# Side-chain changes in a nanobody designed against a Bacillus cupin domain-containing protein

The target is a cupin domain-containing protein from Bacillus.

Target sequence: MIEDDGNYMTCPFIPFDNETKFEVYKMEIKSGGVHKSNPHYKGVKEYVFVSTGNIEIEIEDKVYRASSGEAVVFPGDVYHTYKNIGETTVSTFILFFYPNR

Starting nanobody, numbered sequentially along the chain: EVQLVESGGGLVQTGGSLRLSCTASGSISSFDFMGWYRQVPGTQYELVAGIFSGGNILYEDSVKGRFTISRDNAKNTLYLQMNSLKPEDTGMYYCAGLSLELVKMSWGQGTQVTVSS

The predicted pose of the binder on its target:
């Protein structure tokens, strides 16, 4: 799935596998981009692997930051917001793990 | 950190075969997923073939029956056997590995495959 809404873009990278219960998308956010995400299914864990650039992830009242080569792991079943407060496009891979599926 | 190095690309005629190898600097048994991706100029990367730690294998529809992914854990190597090659298979081929335990996505530098008519 590829979305091009100017500042935020995703596309499939690894399709869901029923045995390991995860899927992966590539996500890019241009400088200054903000994307608010609704909660995913209950119990989902989300891994954001930063390839290039810098990302800020706001999860409830907490803020996490990650740069190239780093990752953030958090509960994907709560509201969360991706922000690119840097000056270059951030490129990431987002993995969703569905333990209850 | 596990480094991945691809080899085996080259120039081949339509109908020919190539075998790509991806050798890891460490154990590949720790990857939850390993795969081959290709990029044709002007396009995004696409998954060609992948293997999950549980043994499930995926192929992109256009390569099914022609390509075979396999791995040799003792040699820390992932393979892609590419038969019946077509010009549409031309691209830069990359090996990737995902470890949830290490929270790491590893990529190779790529190997060029060019299929001439």
């Amino acid at each position: 799935m590829i979305e091009d809404d100017g500042n935020y873009m995703t596309c499939p990278f690894i399709p869901f596998d029923n045995e390991t219960k995860f899927e992966v998308y590539k996500m890019e956010i241009k400088s200054g981009g903000v994307h608010k995400s609704n909660p995913h299914y209950k119990g989902v864990k989300e891994y954001v692997f930063v390839s290039t650039g810098n990302i800020e992830i706001e999860i409830e009242d907490k803020v996490y930051r990650a740069s190239s080569g780093e990752a953030v792991v958090f509960p994907g079943d709560v509201y969360h917001t991706y922000k690119n407060i840097g000056e270059t496009t951030v490129s990431t891979f987002i993995l969703f793990f569905y333990p209850n599926r | 950190e596990v480094q991945l190095v691809e080899s085996g690309g080259g120039l081949v005629q339509t109908g020919g075969s190539l075998r790509l190898s991806c050798t890891a600097s460490g154990s590949i048994s720790s990857f939850d997923f390993m795969g081959w991706y290709r990029q044709v100029p002007g396009t995004q990367y696409e998954l060609v073939a992948g293997i999950f730690s549980g043994g499930n294998i995926l192929y992109e529809d256009s390569v099914k029956g022609r390509f075979t992914i396999s791995r040799d854990n003792a040699k820390n190597t992932l393979y892609l056997q590419m038969n019946s090659l077509k010009p549409e298979d031309t691209g830069m081929y990359y090996c990737a590995g995902l470890s949830l335990e290490l929270v790491k996505m590893s990529w190779g530098q790529g190997t060029q495959v060019t299929v001439s008519s």

All structures and effects on binding described here come from computation, not from measurement.

## 1. p.Asp32Lys and p.Leu100Gln

Predicted affinity after p.Asp32Lys and p.Leu100Gln stands far below that of the starting design. Originally, Asp32 in the binder's CDR1 loop rests against target Phe22, and Leu100 in CDR3 against target Tyr47 and Leu95. The variant cannot be placed reliably. A polar glutamine may suit that hydrophobic patch poorly, but the charge reversal could also contribute.

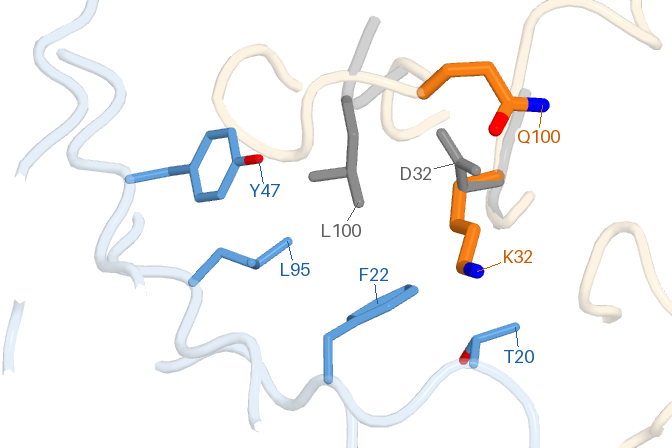
Changes p.Asp32Lys and p.Leu100Gln on the earlier pose, with old side chains gray, new ones orange, and target Phe22, Tyr47 and Leu95 blue. The close-ups each come from a single predicted structure, whose polar contacts are dashed; the text counts only contacts that most of the models share.

## 2. p.Phe52Tyr

For this binder, p.Phe52Tyr is predicted to be roughly binding-neutral. Phe52 in CDR2 lies against target Ile14, Asp17, Thr20 and Phe22. Tyrosine loses the Thr20 contact, keeps the others and hydrogen-bonds to the backbone of target Pro15. Gain and loss may cancel, and the starting design is retained.

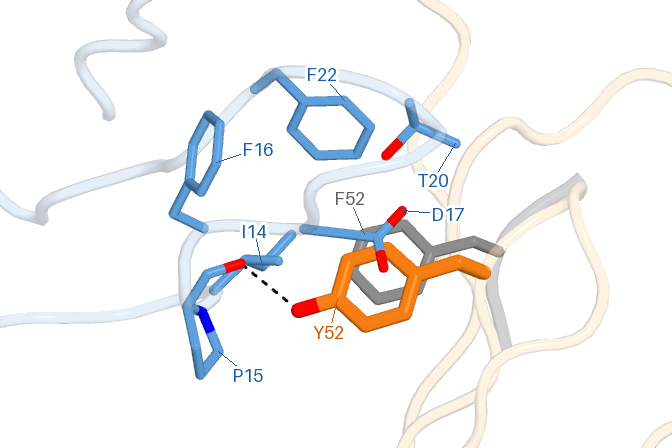
Change p.Phe52Tyr beside target Ile14, Pro15, Asp17, Thr20 and Phe22.

## 3. p.Phe33Tyr, p.Ser53Tyr and p.Leu100Ser

The variant carrying p.Phe33Tyr, p.Ser53Tyr and p.Leu100Ser has much lower computed affinity than the starting design. Beforehand, Phe33 in CDR1 contacts target Ile14 and Phe22, Ser53 in CDR2 grazes target Thr20, and Leu100 meets target Tyr47 and Leu95. No dependable pose emerges afterward. Losing leucine's hydrophobic bulk is a plausible cause, though either tyrosine might also fit badly.

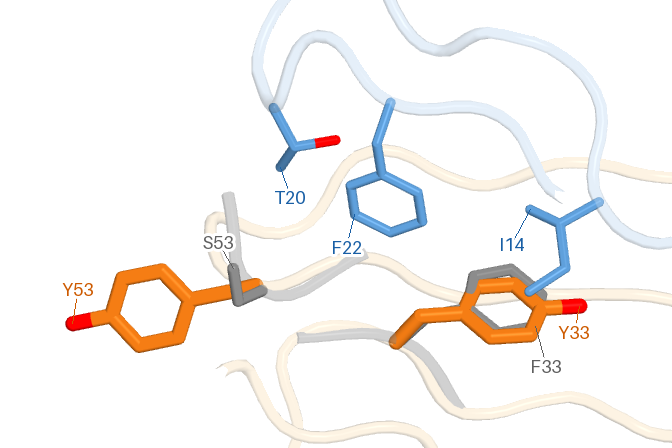
Changes p.Phe33Tyr and p.Ser53Tyr on the earlier pose, with target Ile14, Thr20 and Phe22.

## 4. p.Gly54His and p.Asn56Lys

With p.Gly54His and p.Asn56Lys, both in CDR2, the binder is predicted to grip the target better. Gly54 only brushes target loop residues Glu19 and Thr20, whereas histidine rests on Glu19 and hydrogen-bonds to it and to target Asp17. At binder position 56, a hydrogen bond to Asp17 becomes a salt bridge. Hydrogen-bond donors and positive charge appear to complement this acidic loop, although their shares are unresolved. Both changes are carried forward.

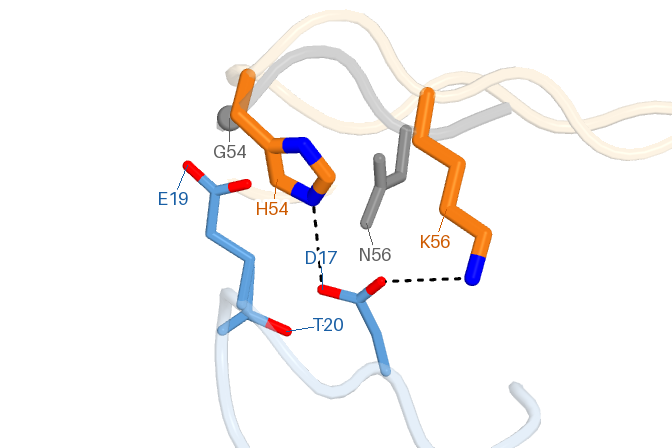
Changes p.Gly54His and p.Asn56Lys with target Asp17, Glu19 and Thr20.

## 5. p.Phe33Leu and p.Leu98Pro

When p.Phe33Leu and p.Leu98Pro are introduced, the modelled complex is far weaker than that of the best design so far. There, binder Phe33 touches target Ile14, and Leu98 in CDR3 sits among target Phe22, Phe49 and Leu95. The variant has no trustworthy pose. Proline restricts the backbone and may distort CDR3, but its effect is not isolated.

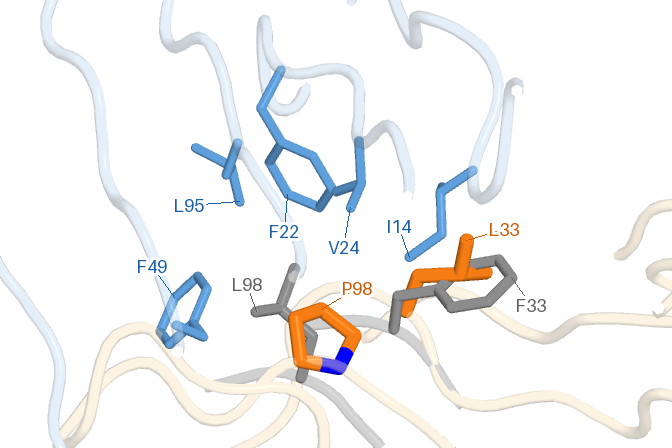
Changes p.Phe33Leu and p.Leu98Pro on the earlier pose, with target Ile14, Phe22, Phe49 and Leu95.

## 6. p.Phe33Tyr, p.Leu98Ile and p.Leu100Arg

Computed affinity after p.Phe33Tyr, p.Leu98Ile and p.Leu100Arg falls far below that of the best design so far. Together, the replaced residues cover target Ile14, Phe22, Tyr47, Phe49 and Leu95, and their successors cannot be located with confidence. Burying arginine's charge on this largely nonpolar surface is probably costly, though the other changes may matter too.

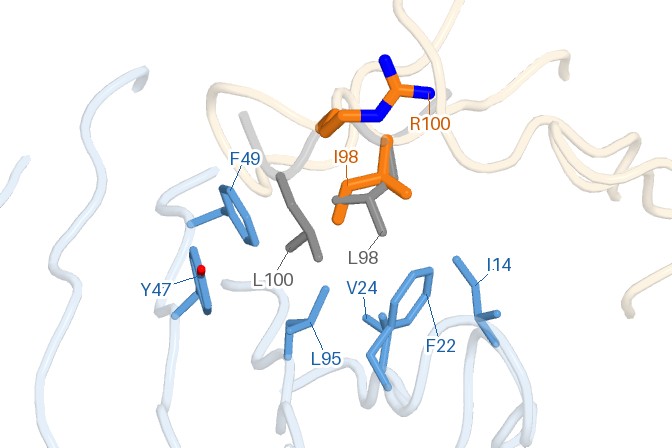
Changes p.Leu98Ile and p.Leu100Arg on the earlier pose, with target Phe22, Tyr47, Phe49 and Leu95.

## 7. p.Phe33Asn and p.Phe52Asn

For this binder, p.Phe33Asn with p.Phe52Asn is expected to hinder binding severely. Binder Phe33 leans on target Ile14, and Phe52 on target Ile14, Asp17 and Phe22. With asparagines, no convincing complex forms. Small polar amides presumably cannot replace the hydrophobic surface that the rings present around Ile14.

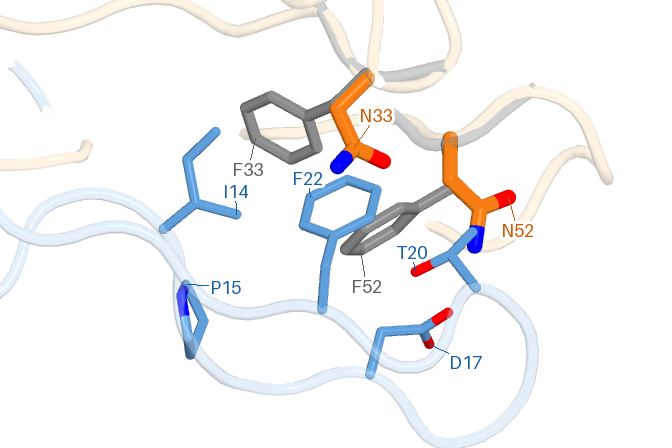
Changes p.Phe33Asn and p.Phe52Asn on the earlier pose, with target Ile14, Asp17 and Phe22.

## 8. p.Leu98Asp and p.Leu100Pro

The variant with p.Leu98Asp and p.Leu100Pro has far lower predicted affinity than the best design so far. The leucines engage target Phe22, Tyr47, Phe49 and Leu95. Without them the binder adopts another pose, in which Asp98 contacts target Ile2 and Pro100 scarcely reaches it. A carboxylate and a backbone constraint together seem incompatible with the original hydrophobic site.

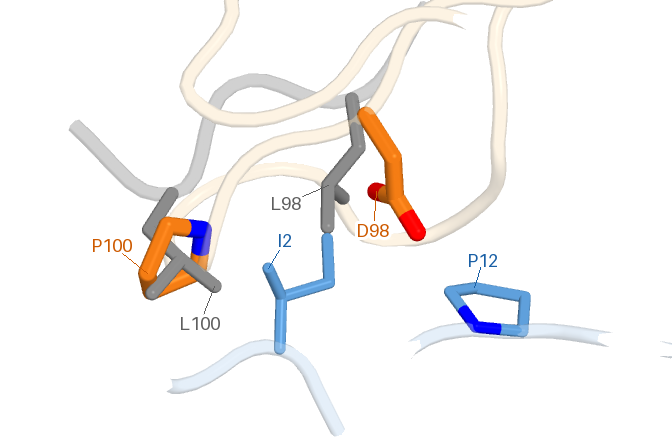
Changes p.Leu98Asp and p.Leu100Pro near target Ile2 and Pro12, with the old binder laid onto the new pose.

## 9. p.Leu98Tyr and p.Met105Tyr

When p.Leu98Tyr and p.Met105Tyr enter CDR3, the predicted complex is much weaker. Binder Leu98 normally meets target Phe22, Phe49 and Leu95, while Met105 meets target Phe13, Phe49 and Phe93. The variant's placement is uncertain, so crowding by the rings or burial of their hydroxyls can only be suggested.

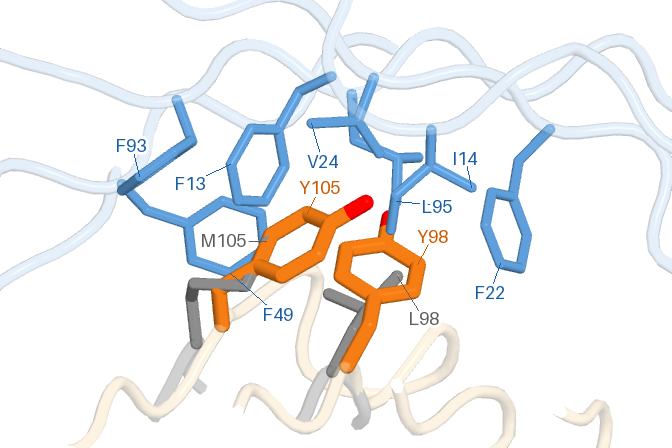
Changes p.Leu98Tyr and p.Met105Tyr on the earlier pose, with target Phe13, Phe22, Phe49, Phe93 and Leu95.

## 10. p.Met105Phe

With p.Met105Phe, the binder is predicted to hold the target more tightly. Phenylalanine keeps methionine's partners, target Phe13, Phe49 and Phe93, and a rigid nonpolar ring may fill this aromatic cluster better than a flexible chain. Elsewhere, binder His54 gains packing against target Asp17, and framework Tyr37 loses a hydrogen bond to the backbone of target Phe13. The change is kept.

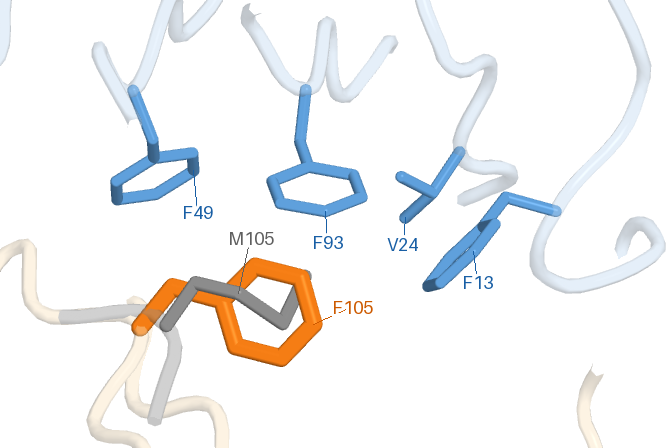
Change p.Met105Phe among target Phe13, Val24, Phe49 and Phe93.

## 11. p.Leu58Tyr

Modelled affinity after p.Leu58Tyr stands far below that of the best design so far. Leucine and tyrosine at this CDR2 position both rest on target Pro15, so the contacts do not explain the loss.

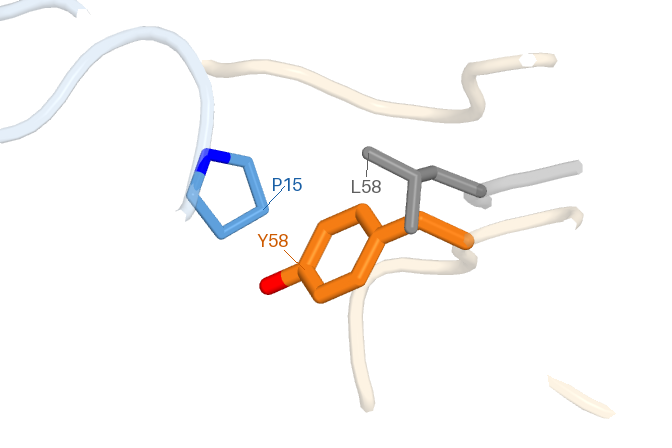
Change p.Leu58Tyr beside target Pro15.

## 12. p.Phe52Tyr, p.Leu98Ile and p.Leu102Glu

For this binder, combining p.Phe52Tyr, p.Leu98Ile and p.Leu102Glu is predicted to help binding. Tyr52 hydrogen-bonds to the backbone of target Pro15, stays against target Asp17, and exchanges target Ile14 and Phe22 for Thr20. Ile98 retains target Leu95 but loses Phe22 and Phe49. Position 102 in CDR3 makes no lasting target contact before or after. These contacts do not clearly explain the gain, and p.Phe52Tyr alone is about neutral in variant 2. All three changes are carried forward.

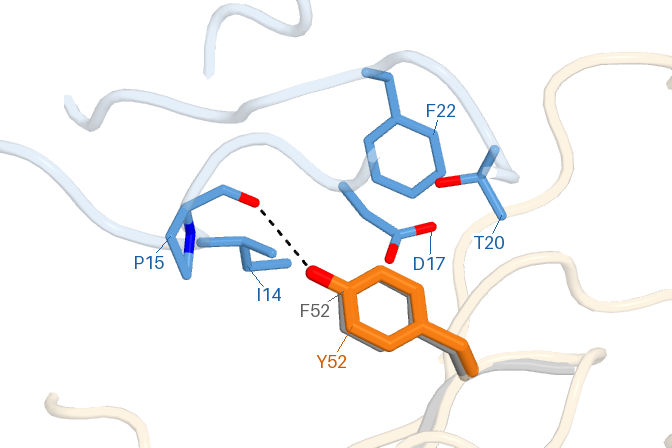
Change p.Phe52Tyr with target Ile14, Pro15, Asp17, Thr20 and Phe22.

## 13. p.Ile98Val and p.Phe105Gly

The variant bearing p.Ile98Val and p.Phe105Gly has much lower computed affinity than the best design so far. Binder Ile98 contacts target Leu95, and Phe105 contacts target Phe13, Phe49 and Phe93. The variant sits differently, with Val98 against target Ile2, Thr10, Pro12 and Tyr25, and the Gly105 backbone hydrogen-bonded to that tyrosine. Removing so much hydrophobic bulk probably releases CDR3 from its site.

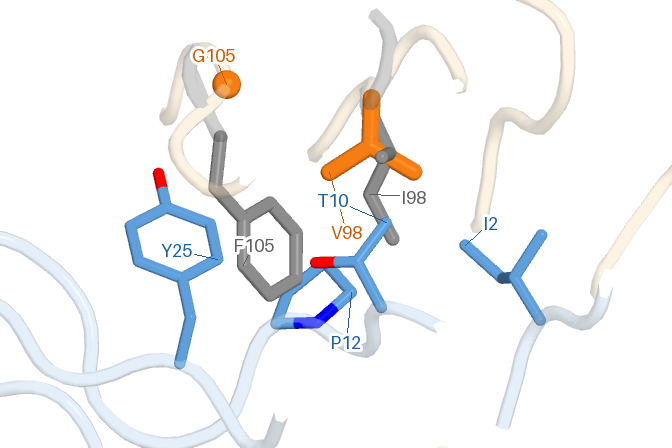
Changes p.Ile98Val and p.Phe105Gly near target Ile2, Thr10, Pro12 and Tyr25, with the old binder laid onto the new pose.

## 14. p.Leu100Tyr

With p.Leu100Tyr, the binder is expected to grip the target far worse. Leu100 nestles among target Phe22, Tyr47, Leu95 and Phe97, and this change alone leaves no reliable pose. Tyrosine may be too large or too polar. A snug hydrophobic site would also fit the losses in variants with glutamine, serine, arginine or proline here.

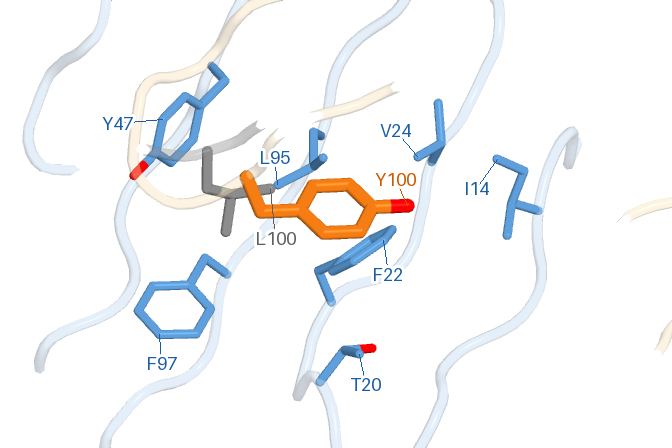
Change p.Leu100Tyr on the earlier pose, with target Phe22, Tyr47, Leu95 and Phe97.

## 15. p.Phe33Leu and p.Val103Ala

When p.Phe33Leu and p.Val103Ala are introduced, the modelled complex is tighter. Leu33 keeps the contact with target Ile14 and adds Phe22. In CDR3, Ala103 stays on target Tyr47 but gives up Val73, while binder Tyr52 loses its hydrogen bond to target Pro15. Smaller nonpolar side chains may let the surfaces settle together, and both changes are kept. Since Leu33 is tolerated here, proline is the likelier cause of the loss in variant 5.

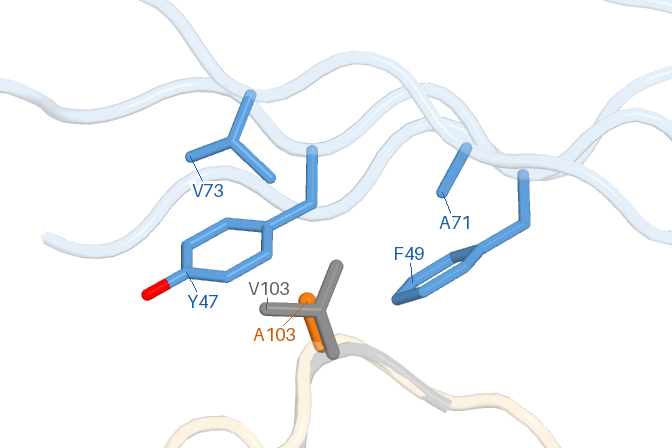
Change p.Val103Ala with target Tyr47, Phe49, Ala71 and Val73.

## 16. p.Leu58Gly and p.Leu100Tyr

Predicted affinity after p.Leu58Gly and p.Leu100Tyr lies far below that of the best design so far. Binder Leu58 covers target Pro15, and Leu100 contacts target Phe22, Tyr47, Leu95 and Phe97. The variant yields no credible placement. Glycine removes a packing side chain, but p.Leu100Tyr suffices for a large loss in variant 14, so glycine's own cost is unknown.

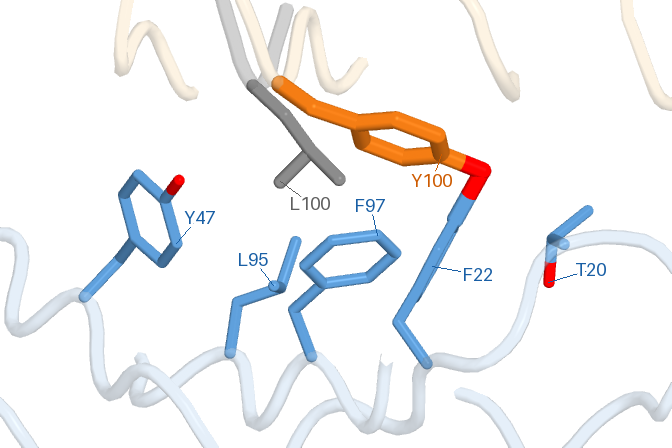
Change p.Leu100Tyr with target Phe22, Tyr47, Leu95 and Phe97.

## 17. p.Ile98Leu and p.Ala103Trp

For this binder, p.Ile98Leu with p.Ala103Trp is computed to hinder binding greatly. Ile98 touches target Phe22 and Leu95, and Ala103 touches target Tyr47, whereas the variant's contacts cannot be assigned confidently. Earlier designs accommodate Leu98, which points to tryptophan's bulk as the more probable cause. Neither change is kept.

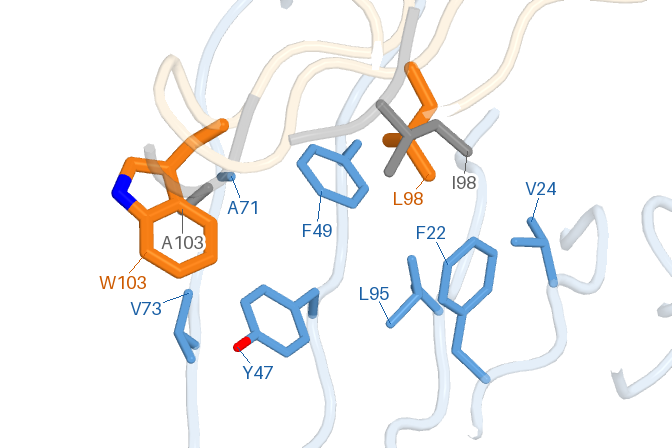
Changes p.Ile98Leu and p.Ala103Trp with target Phe22, Tyr47, Val73 and Leu95.

## Final design and target preferences

The best design overall is variant 15: EVQLVESGGGLVQTGGSLRLSCTASGSISSFDLMGWYRQVPGTQYELVAGIYSHGKILYEDSVKGRFTISRDNAKNTLYLQMNSLKPEDTGMYYCAGISLEEAKFSWGQGTQVTVSS

It carries p.Phe33Leu, p.Phe52Tyr, p.Gly54His, p.Asn56Lys, p.Leu98Ile, p.Leu102Glu, p.Val103Ala and p.Met105Phe. Its interface is modelled with confidence, and its predicted binding is far better than that of the starting design.

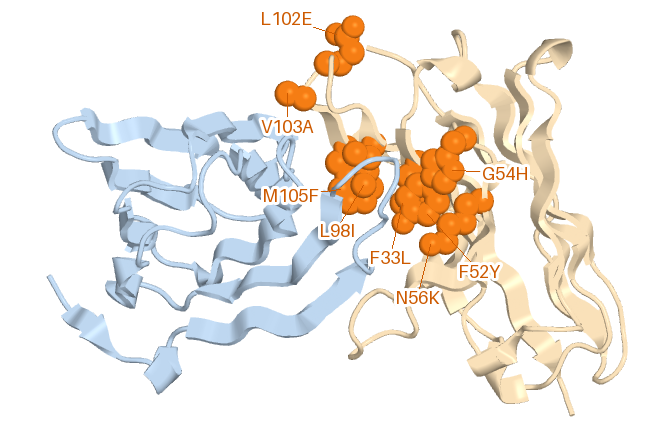
The whole final complex, with the target pale blue, the binder pale orange and side chains that differ from the start as orange spheres.

The predictions favor a binder that covers the target's hydrophobic strands with closely fitted nonpolar side chains. In CDR3, this means leucine at 100 against target Phe22, Tyr47, Leu95 and Phe97, isoleucine or leucine at 98, a small residue at 103, and phenylalanine at 105 against target Phe49 and Phe93. Binder Leu33 extends the cover to target Ile14, while framework Tyr37 and Tyr45 meet target Phe13, and framework Trp107 meets target Phe93.

At the loop bearing target Asp17 and Glu19, the predictions favor polar partners, with binder His54 and Lys56 supported as a pair. Nearby, they favor an aromatic ring at binder position 52 and leucine at 58 on target Pro15.

Tyrosine at binder position 58 or 100 is disfavored on the evidence of single changes. Combined changes argue, less directly, against charged or polar residues and proline at 98 and 100, asparagines at 33 and 52, tryptophan at 103, and glycine or tyrosine at 105.